# Fitting a nanobody to an acidic face of a BRCT domain

A protein surface crowded with aspartates and glutamates poses a chemical problem. Its carboxylates are comfortable in water, and a binder that covers them must replace that hydration while also fitting the hydrocarbon side chains between them. The BRCT domain of DNA ligase 4 from Coprinopsis cinerea presented such a surface to a 123-residue nanobody.

Target: DPDVIFKHLCFYLDSPANAQRHGMATRPKYEAAITKSFEEVEKLIKDNGGKIVDLDEPKLTHVVLDKRDDSRRVELMKRTSKPRRRHLVLSDYIEACIDEGTLLDEEGESF

Starting nanobody: QVQLQESGGGLVQAGGSLRLSCAASERTFRHYSMGWFRQAPGREREFLAQISPLAVMTYYAESVKDRTTISRDNAKNTVYLEMNNLNADDTGIYFCAAEHTLYVTRGPRHFYWGQGTQVTVSS

Predicted complex (target, then binder):
């Protein structure tokens, strides 16, 4: 098997459907485009050894937002800061890591 | 700091097409989400399109999405904008922009800008 960069990492994708399931607001006019984008991000994560998990998963390591739908970032920042450090990233991060062949940490803790 | 240089502007007839290029000077170009904006005289800069680091995701302003394509060639550190069916309202200075935001931030979004290239659409 190929060496995979997201091995041992667990990702929650804050898609419109997932946000709605957790009782959080979403914006309908971007819903289809963002959903399609997260389908691609999910494939990228899985193809590189990562796992997709729900927000309440104890092993969650990363929360992923689409930059056009960031209204939940403050609430998610609170959830990602305790009791374990979890990273709140944009979907661009996933692509950049794949392109570099490693996890990037240029400003990962500055939330 | 990434430095950006646009090219491909000039005079275009109404109904025609434009194809702009933007070359970046920094090896880490592939860590940037790249975009295009434009500015007509007396107006604020207007977002047109943005493309993610590996081109998996593209974003377009609703007003131009039906006639605009953004693409990138990471081997050449270059991002492109193609826009068809031009009209006089498309006249302005077109700017390449780079956003190095891989993590959610508390502050406003920050872009590095090129110098711009003039596009003039004649009727």
């Amino acid at each position: 098997d190929p060496d995979v960069i997201f091995k041992h990492l667990c990702f929650y994708l804050d898609s419109p459907a997932n946000a709605q399931r957790h009782g959080m607001a979403t914006r309908p006019k971007y819903e289809a485009a963002i959903t399609k984008s997260f389908e691609e991000v999910e494939k990228l994560i899985k193809d590189n050894g990562g796992k997709i998990v729900d927000l309440d998963e104890p092993k969650l390591t990363h929360v992923v937002l689409d930059k056009r739908d960031d209204s939940r970032r403050v609430e998610l920042m609170k959830r990602t800061s305790k009791p374990r450090r979890r990273h709140l990233v944009l979907s661009d991060y996933i692509e950049a890591c794949i392109d570099e062949g490693t996890l990037l940490d240029e400003e990962g803790e500055s939330f | 700091q990434v430095q950006l240089q646009e090219s491909g502007g000039g005079l275009v007839q109404a109904g025609g097409s434009l194809r702009l290029s933007c070359a970046a000077s920094e090896r880490t170009f592939r860590h940037y989400s790249m975009g295009w904006f434009r500015q007509a005289p007396g107006r604020e800069r207007e977002f047109l399109a943005q493309i993610s680091p590996l081109a998996v995701m593209t974003y377009y302003a609703e007003s131009v999405k039906d006639r605009t394509t953004i693409s990138r060639d990471n081997a050449k550190n270059t991002v492109y904008l193609e826009m068809n069916n031009l009209n006089a309202d498309d006249t302005g200075i077109y700017f390449c922009a780079a956003e190095h935001t891989l993590y959610v931030t508390r502050g406003p979004r920050h872009f590095y800008w090129g110098q711009g290239t003039q596009v003039t659409v004649s009727s």

The structures and all effects on binding described here were predictions, plausible perhaps, but never measured. Residues are numbered sequentially along each chain, not by an antibody scheme. Each mutant was made from, and compared with, the best design so far, called the template.

## His100 to Arg and Val104 to Pro

In the binder's CDR3 loop, His100 had no steady contact, while Val104 lay against the target's Leu65, Arg73, Leu88 and Leu90. The double mutant was predicted to bind far more tightly than the starting design, and became the template.

Pro104 traded Leu65 for Val89, the binder's Thr101 gained a hydrogen bond to the target's Asp92, and Arg100 found no steady partner. Proline may have stiffened the loop over this hydrophobic strand, and arginine may have suited the acidic surroundings, but their contributions could not be separated.

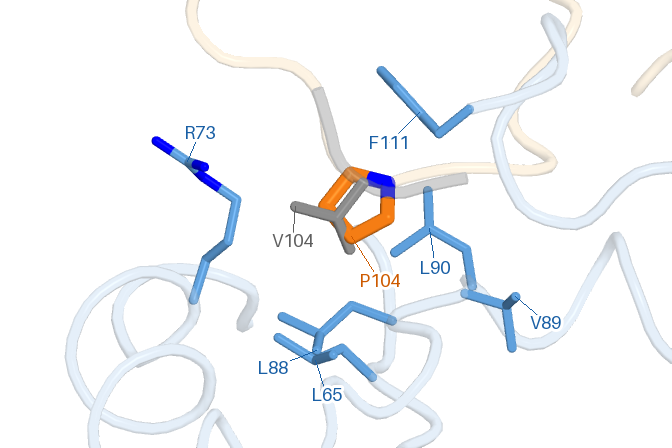
Val104 to Pro, with the old side chain gray, the new one orange, and target residues including Arg73, Leu88, Val89 and Leu90 blue. The close-ups each come from a single predicted structure, whose polar contacts are dashed; a bond that most other predictions lack is treated as absent in the text.

## His31 to Trp and Gln50 to Trp

The binder's His31, in CDR1, touched and hydrogen-bonded to the target's Glu100 and rested on its Leu104; Gln50, in CDR2, only grazed the target's Lys67. Under these changes, predicted affinity moved downward.

Trp31 kept those contacts and added Ala96, while Trp50 leaned on Lys67. The added contacts did not explain the loss.

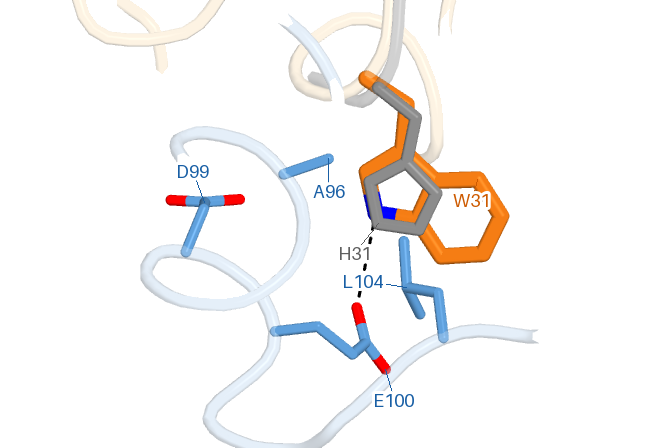
His31 to Trp, beside the target's Ala96, Glu100 and Leu104.

## Leu54 to Met and Tyr103 to Arg

Leu54, in CDR2, lay on the target's helical Glu95, Ile98 and Asp99. Tyr103, in CDR3, covered the target's Tyr93, Asp105, Glu106 and Gly108, and hydrogen-bonded to the Asp105 backbone. There was reason to expect weaker binding from this pair.

Met54 lost Asp99, and Arg103 exchanged all the tyrosine's partners for a salt bridge to Glu107. An exposed ion pair may have been poor compensation for the ring's broad fit.

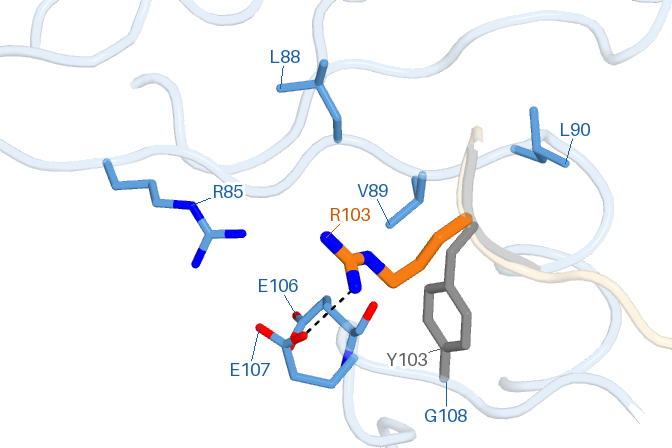
Tyr103 to Arg, near the target's Glu106, Glu107 and Gly108.

## Leu102 to Ile

The binder's Leu102 sat against the target's Asp92 and Tyr93 and shared a backbone hydrogen bond with its Leu90. Introduced into the template, isoleucine produced a loss in predicted binding.

Ile102 retained only Tyr93, and the binder's neighboring Tyr103 and Pro104 also shed contacts. The two isomers are similarly hydrophobic, so shape probably mattered: branching next to the backbone may have shifted the loop.

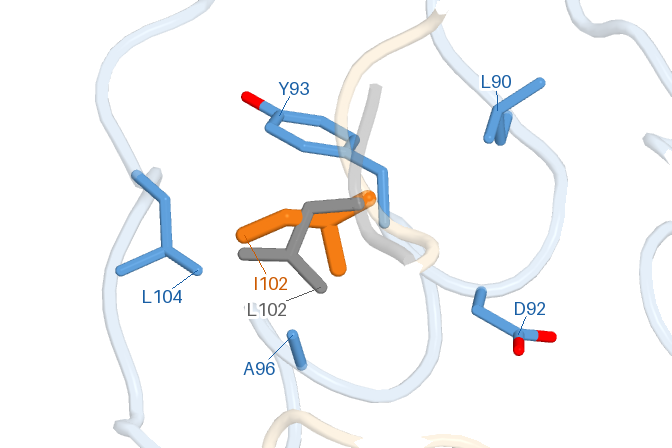
Leu102 to Ile, among the target's Leu90, Asp92 and Tyr93.

## Thr101 to His

Thr101, in CDR3, hydrogen-bonded to the target's Lys67 and Asp92. The computed verdict on histidine was favorable, and this mutant became the template.

His101 gave up those bonds and settled against the target's Leu90. Covering a hydrophobic side chain may have been worth more than polar bonds that water could also supply.

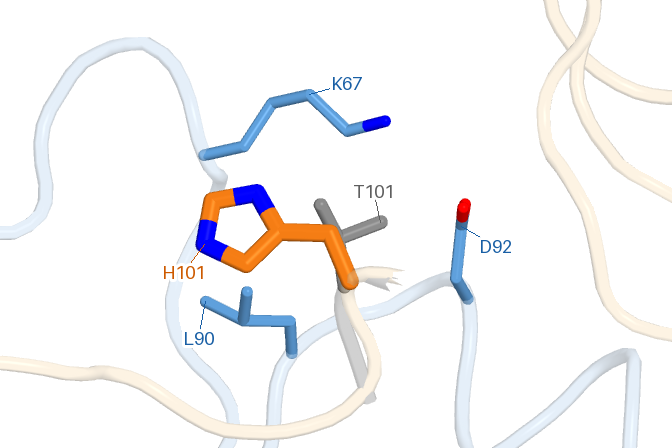
Thr101 to His, with the target's Lys67, Leu90 and Asp92.

## Ser33 to Lys

The binder's Ser33, in CDR1, hydrogen-bonded to the target's Lys67 and Asp92. Lysine greatly weakened predicted affinity.

Lys33 formed a salt bridge with Asp92, but the binder's Arg30, Pro53 and Val56 lost packing contacts. A long, positive side chain probably fitted badly in a serine-sized space beside the target's own lysine.

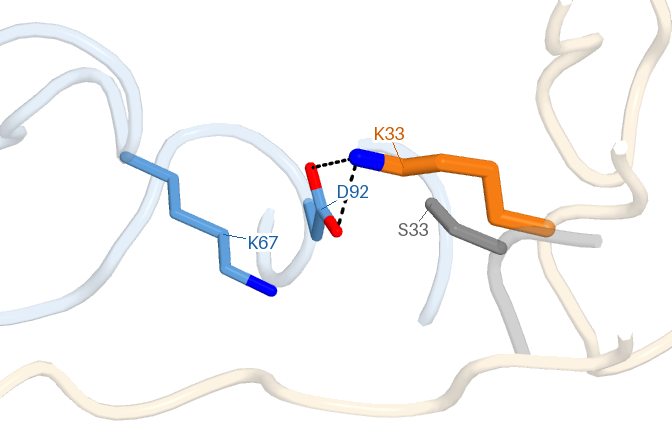
Ser33 to Lys, by the target's Lys67 and Asp92.

## Arg100 to Trp and Leu102 to Arg

The binder's Arg100 had no steady partner, whereas Leu102 bonded to the target's Leu90 backbone and touched Asp92, Tyr93 and Ala96. This variant was expected to bind far less tightly than the template.

Trp100 remained unpartnered, and Arg102 moved to Glu106 and Glu107, abandoning the backbone bond. The binder's His101 and Tyr103 also lost contacts, suggesting that CDR3 had been unseated.

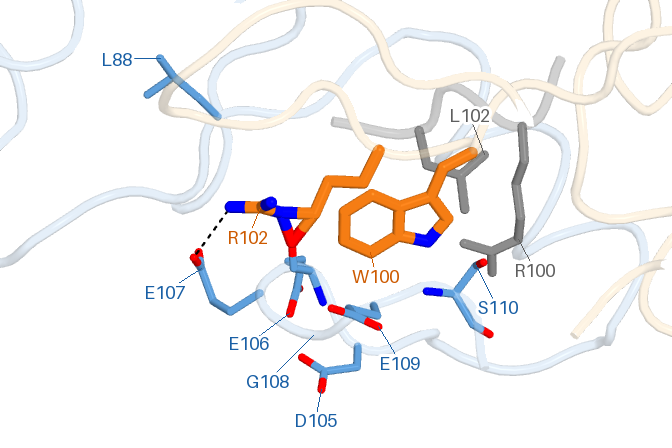
Leu102 to Arg and Arg100 to Trp, near the target's Glu106, Glu107 and Glu109.

## Ser52 to Tyr and Leu54 to Arg

Both CDR2 residues hydrogen-bonded to the target's Glu95, Leu54 through the backbone, and the leucine also touched Ile98. Under these changes, computed affinity fell steeply.

The mutant could not be placed on the target with confidence, so its contacts were unknown. Crowding of the helix by the larger side chains was one possibility.

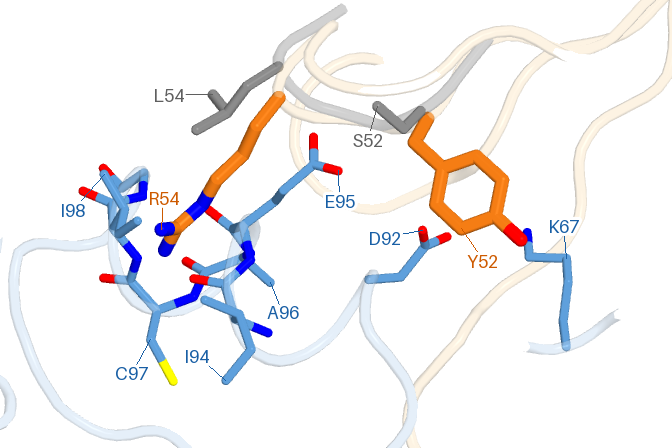
Ser52 to Tyr and Leu54 to Arg, laid onto the template's pose beside the target's Glu95, Ile98 and Asp99.

## Arg100 to Asp

The binder's Arg100 had no lasting contact with the target. There was reason to expect that aspartate made binding weaker.

Asp100 had no steady contact either. Because electrostatic forces act at a distance, a negative charge facing this acidic domain was a plausible cause.

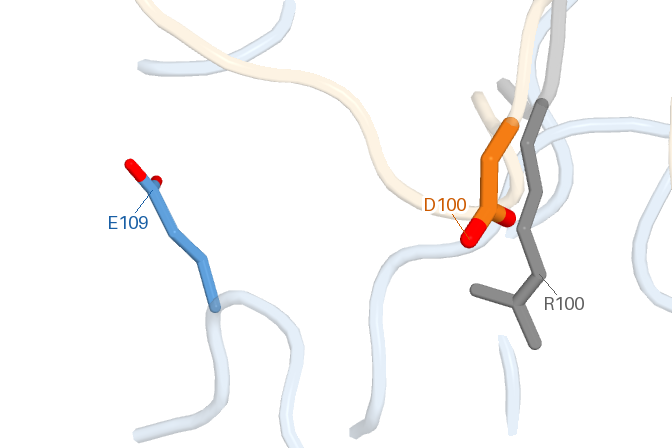
Arg100 to Asp, with the target's Glu109.

## Leu54 to Lys

The binder's Leu54 rested on the target's Glu95 and Ile98. Placed in the template, lysine produced a large loss in predicted binding.

Lys54 kept these contacts and the backbone bond but gained no salt bridge, while the binder's Ser33 lost its bond to Lys67 and Pro53 left Asp92. An unpaired charge beside the hydrophobic Ile98 may have been costly.

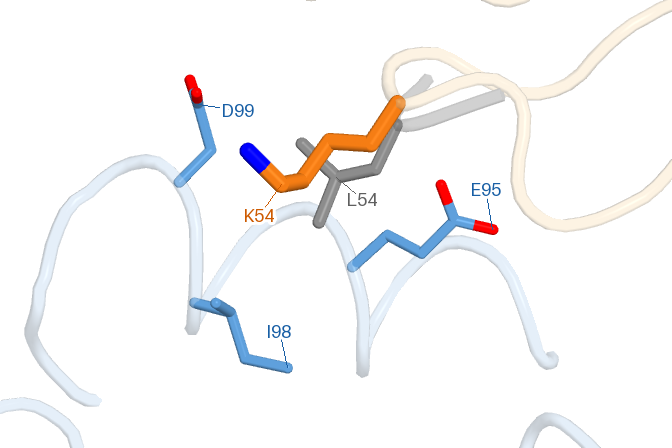
Leu54 to Lys, against the target's Glu95, Ile98 and Asp99.

## Arg100 to Trp and Tyr103 to Glu

The binder's Arg100 was unpartnered, while Tyr103 spanned the target's Val89, Tyr93, Asp105, Glu106 and Gly108. The prediction for this pair was strongly unfavorable.

Trp100 reached the target's Phe111 and Glu109 backbone, but Glu103 touched only Glu106. Losing the ring and adding negative charge beside an acidic loop could both have hurt.

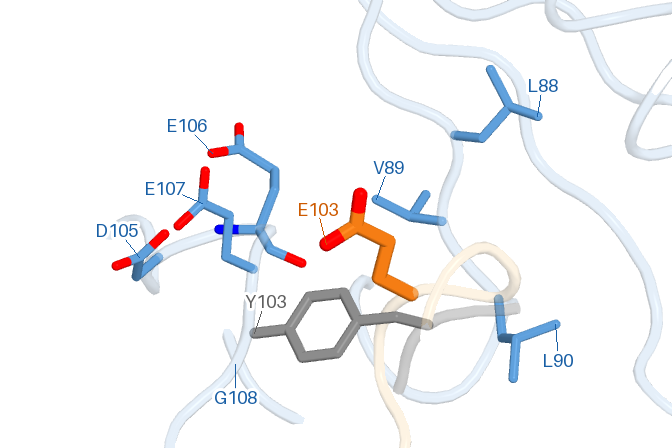
Tyr103 to Glu, near the target's Val89, Asp105 and Glu106.

## His31 to Lys and Leu54 to Gln

The binder's His31 hydrogen-bonded to the target's Glu100, and Leu54 lay on Glu95 and Ile98. Together, the changes weakened modelled affinity.

Lys31 scarcely reached Glu100. Gln54 hydrogen-bonded to Asp99 but left Ile98, and the binder's Arg30 and Pro53 lost packing. The new polar bond apparently did not repay these losses.

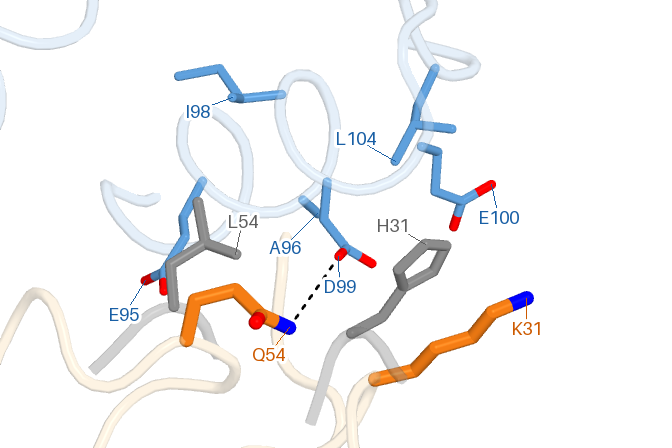
Leu54 to Gln and His31 to Lys, along the target's Glu95, Ile98, Asp99 and Glu100.

## Leu54 to Val and Arg100 to Glu

The binder's Leu54 touched the target's Glu95 and Ile98, and Arg100 touched nothing steadily. This variant was predicted to bind much less tightly.

No reliable pose emerged. Charge reversal at position 100 was a suspect, given the aspartate mutant, but the shorter valine may also have contributed.

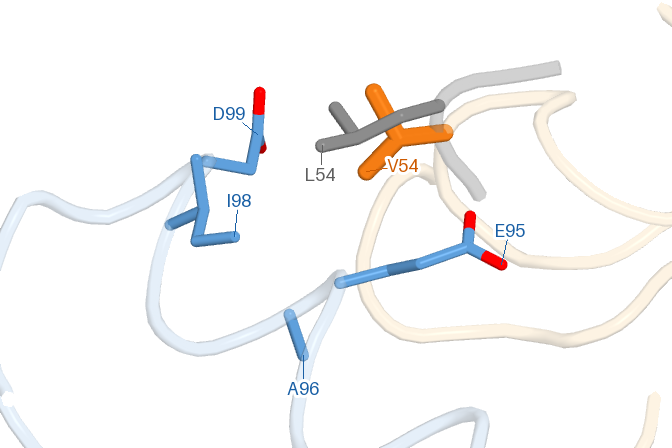
Leu54 to Val, with the target's Glu95, Ile98 and Asp99.

## Leu54 to Ile

Here the binder's leucine on Glu95 and Ile98 was exchanged for its isomer alone. Predicted affinity hardly moved, and the template stayed.

Ile54 preserved those contacts and the backbone bond, and added Asp99. Unlike position 102, this one seemed to accept either shape.

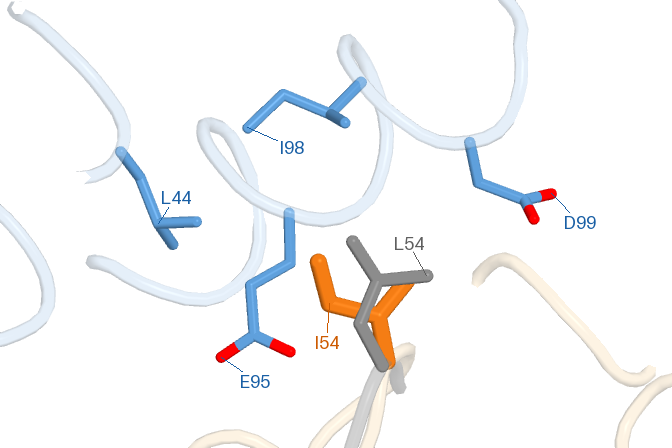
Leu54 to Ile, beside the target's Glu95, Ile98 and Asp99.

## Leu102 to Val and Tyr103 to Arg

These CDR3 neighbors shared the target's Tyr93, with Leu102 also on Asp92 and Ala96, and Tyr103 reaching Val89 and the acidic loop. There was reason to expect much weaker binding from the pair.

Val102 kept the backbone bond to Leu90 but exchanged Asp92 and Ala96 for Glu106 and Phe111. Arg103 again paired with Glu107. The backbone bond evidently could not make up for the altered side-chain fit.

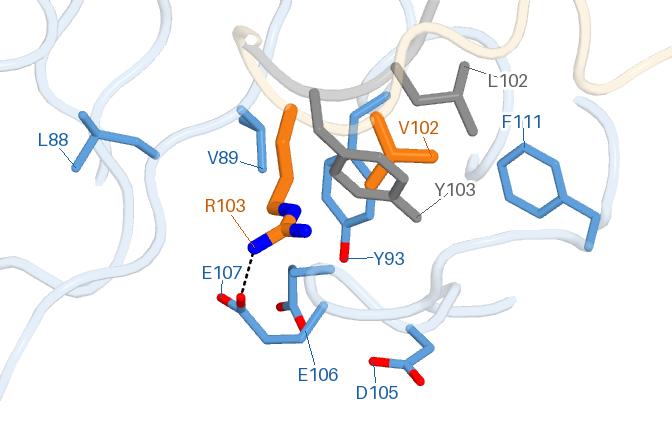
Tyr103 to Arg and Leu102 to Val, among the target's Tyr93, Glu106, Glu107 and Phe111.

## Pro53 to Leu and His110 to Asn

Pro53, in CDR2, touched the target's Asp92 and Glu95; His110, in CDR3, had no steady contact. Introduced into the template, the changes produced a gain in predicted binding and were kept.

Leu53 lay on Asp92 and Ala96 and made a backbone hydrogen bond to Glu95, plausibly because leucine has the amide hydrogen that proline lacks. The binder's Arg100 gained a salt bridge to the target's Glu100, although Ser33 lost its bond to Lys67. Asn110 remained unpartnered, but an indirect contribution could not be excluded.

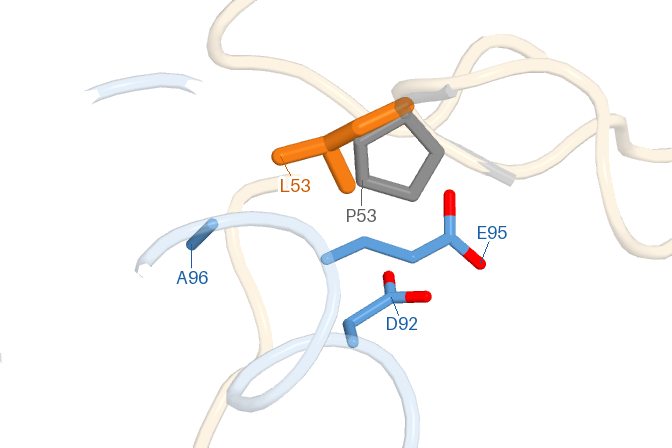
Pro53 to Leu, against the target's Asp92, Glu95 and Ala96.

## The resulting design

The best design carried Leu53, Arg100, His101, Pro104 and Asn110. It had a confidently modelled interface and was predicted to bind far more tightly than the starting nanobody.

Final nanobody: QVQLQESGGGLVQAGGSLRLSCAASERTFRHYSMGWFRQAPGREREFLAQISLLAVMTYYAESVKDRTTISRDNAKNTVYLEMNNLNADDTGIYFCAAERHLYPTRGPRNFYWGQGTQVTVSS

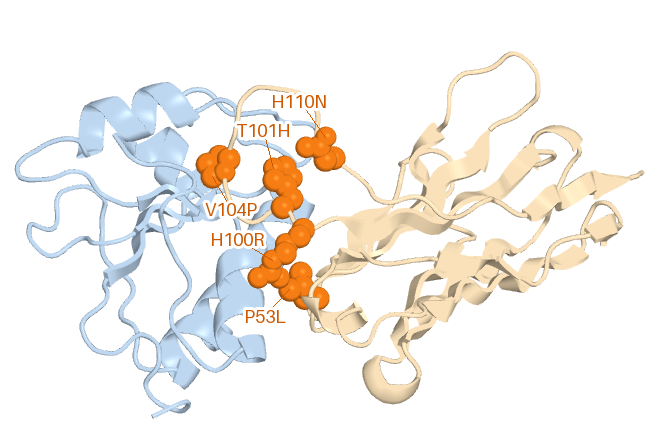
The whole final complex, with the target pale blue, the binder pale orange and the changed side chains as orange spheres.

## What this target wants

The predictions favored a close fit of CDR3 to the target's Leu88 to Leu90 strand and nearby Tyr93: histidine at binder position 101, leucine with its backbone bond at 102, tyrosine at 103 and, though never tested alone, proline at 104. Along the acidic helix, they favored leucine or isoleucine at 54 and probably leucine at 53. The best design also retained small hydrogen-bonding serines at 33 and 52, and histidine at 31.

Arginine was preferred to aspartate at binder position 100, but positive charge was no general remedy. The predictions argued against lysine at 33 or 54, acids at 100, and trading the packing of Leu102 or Tyr103 for a charged side chain.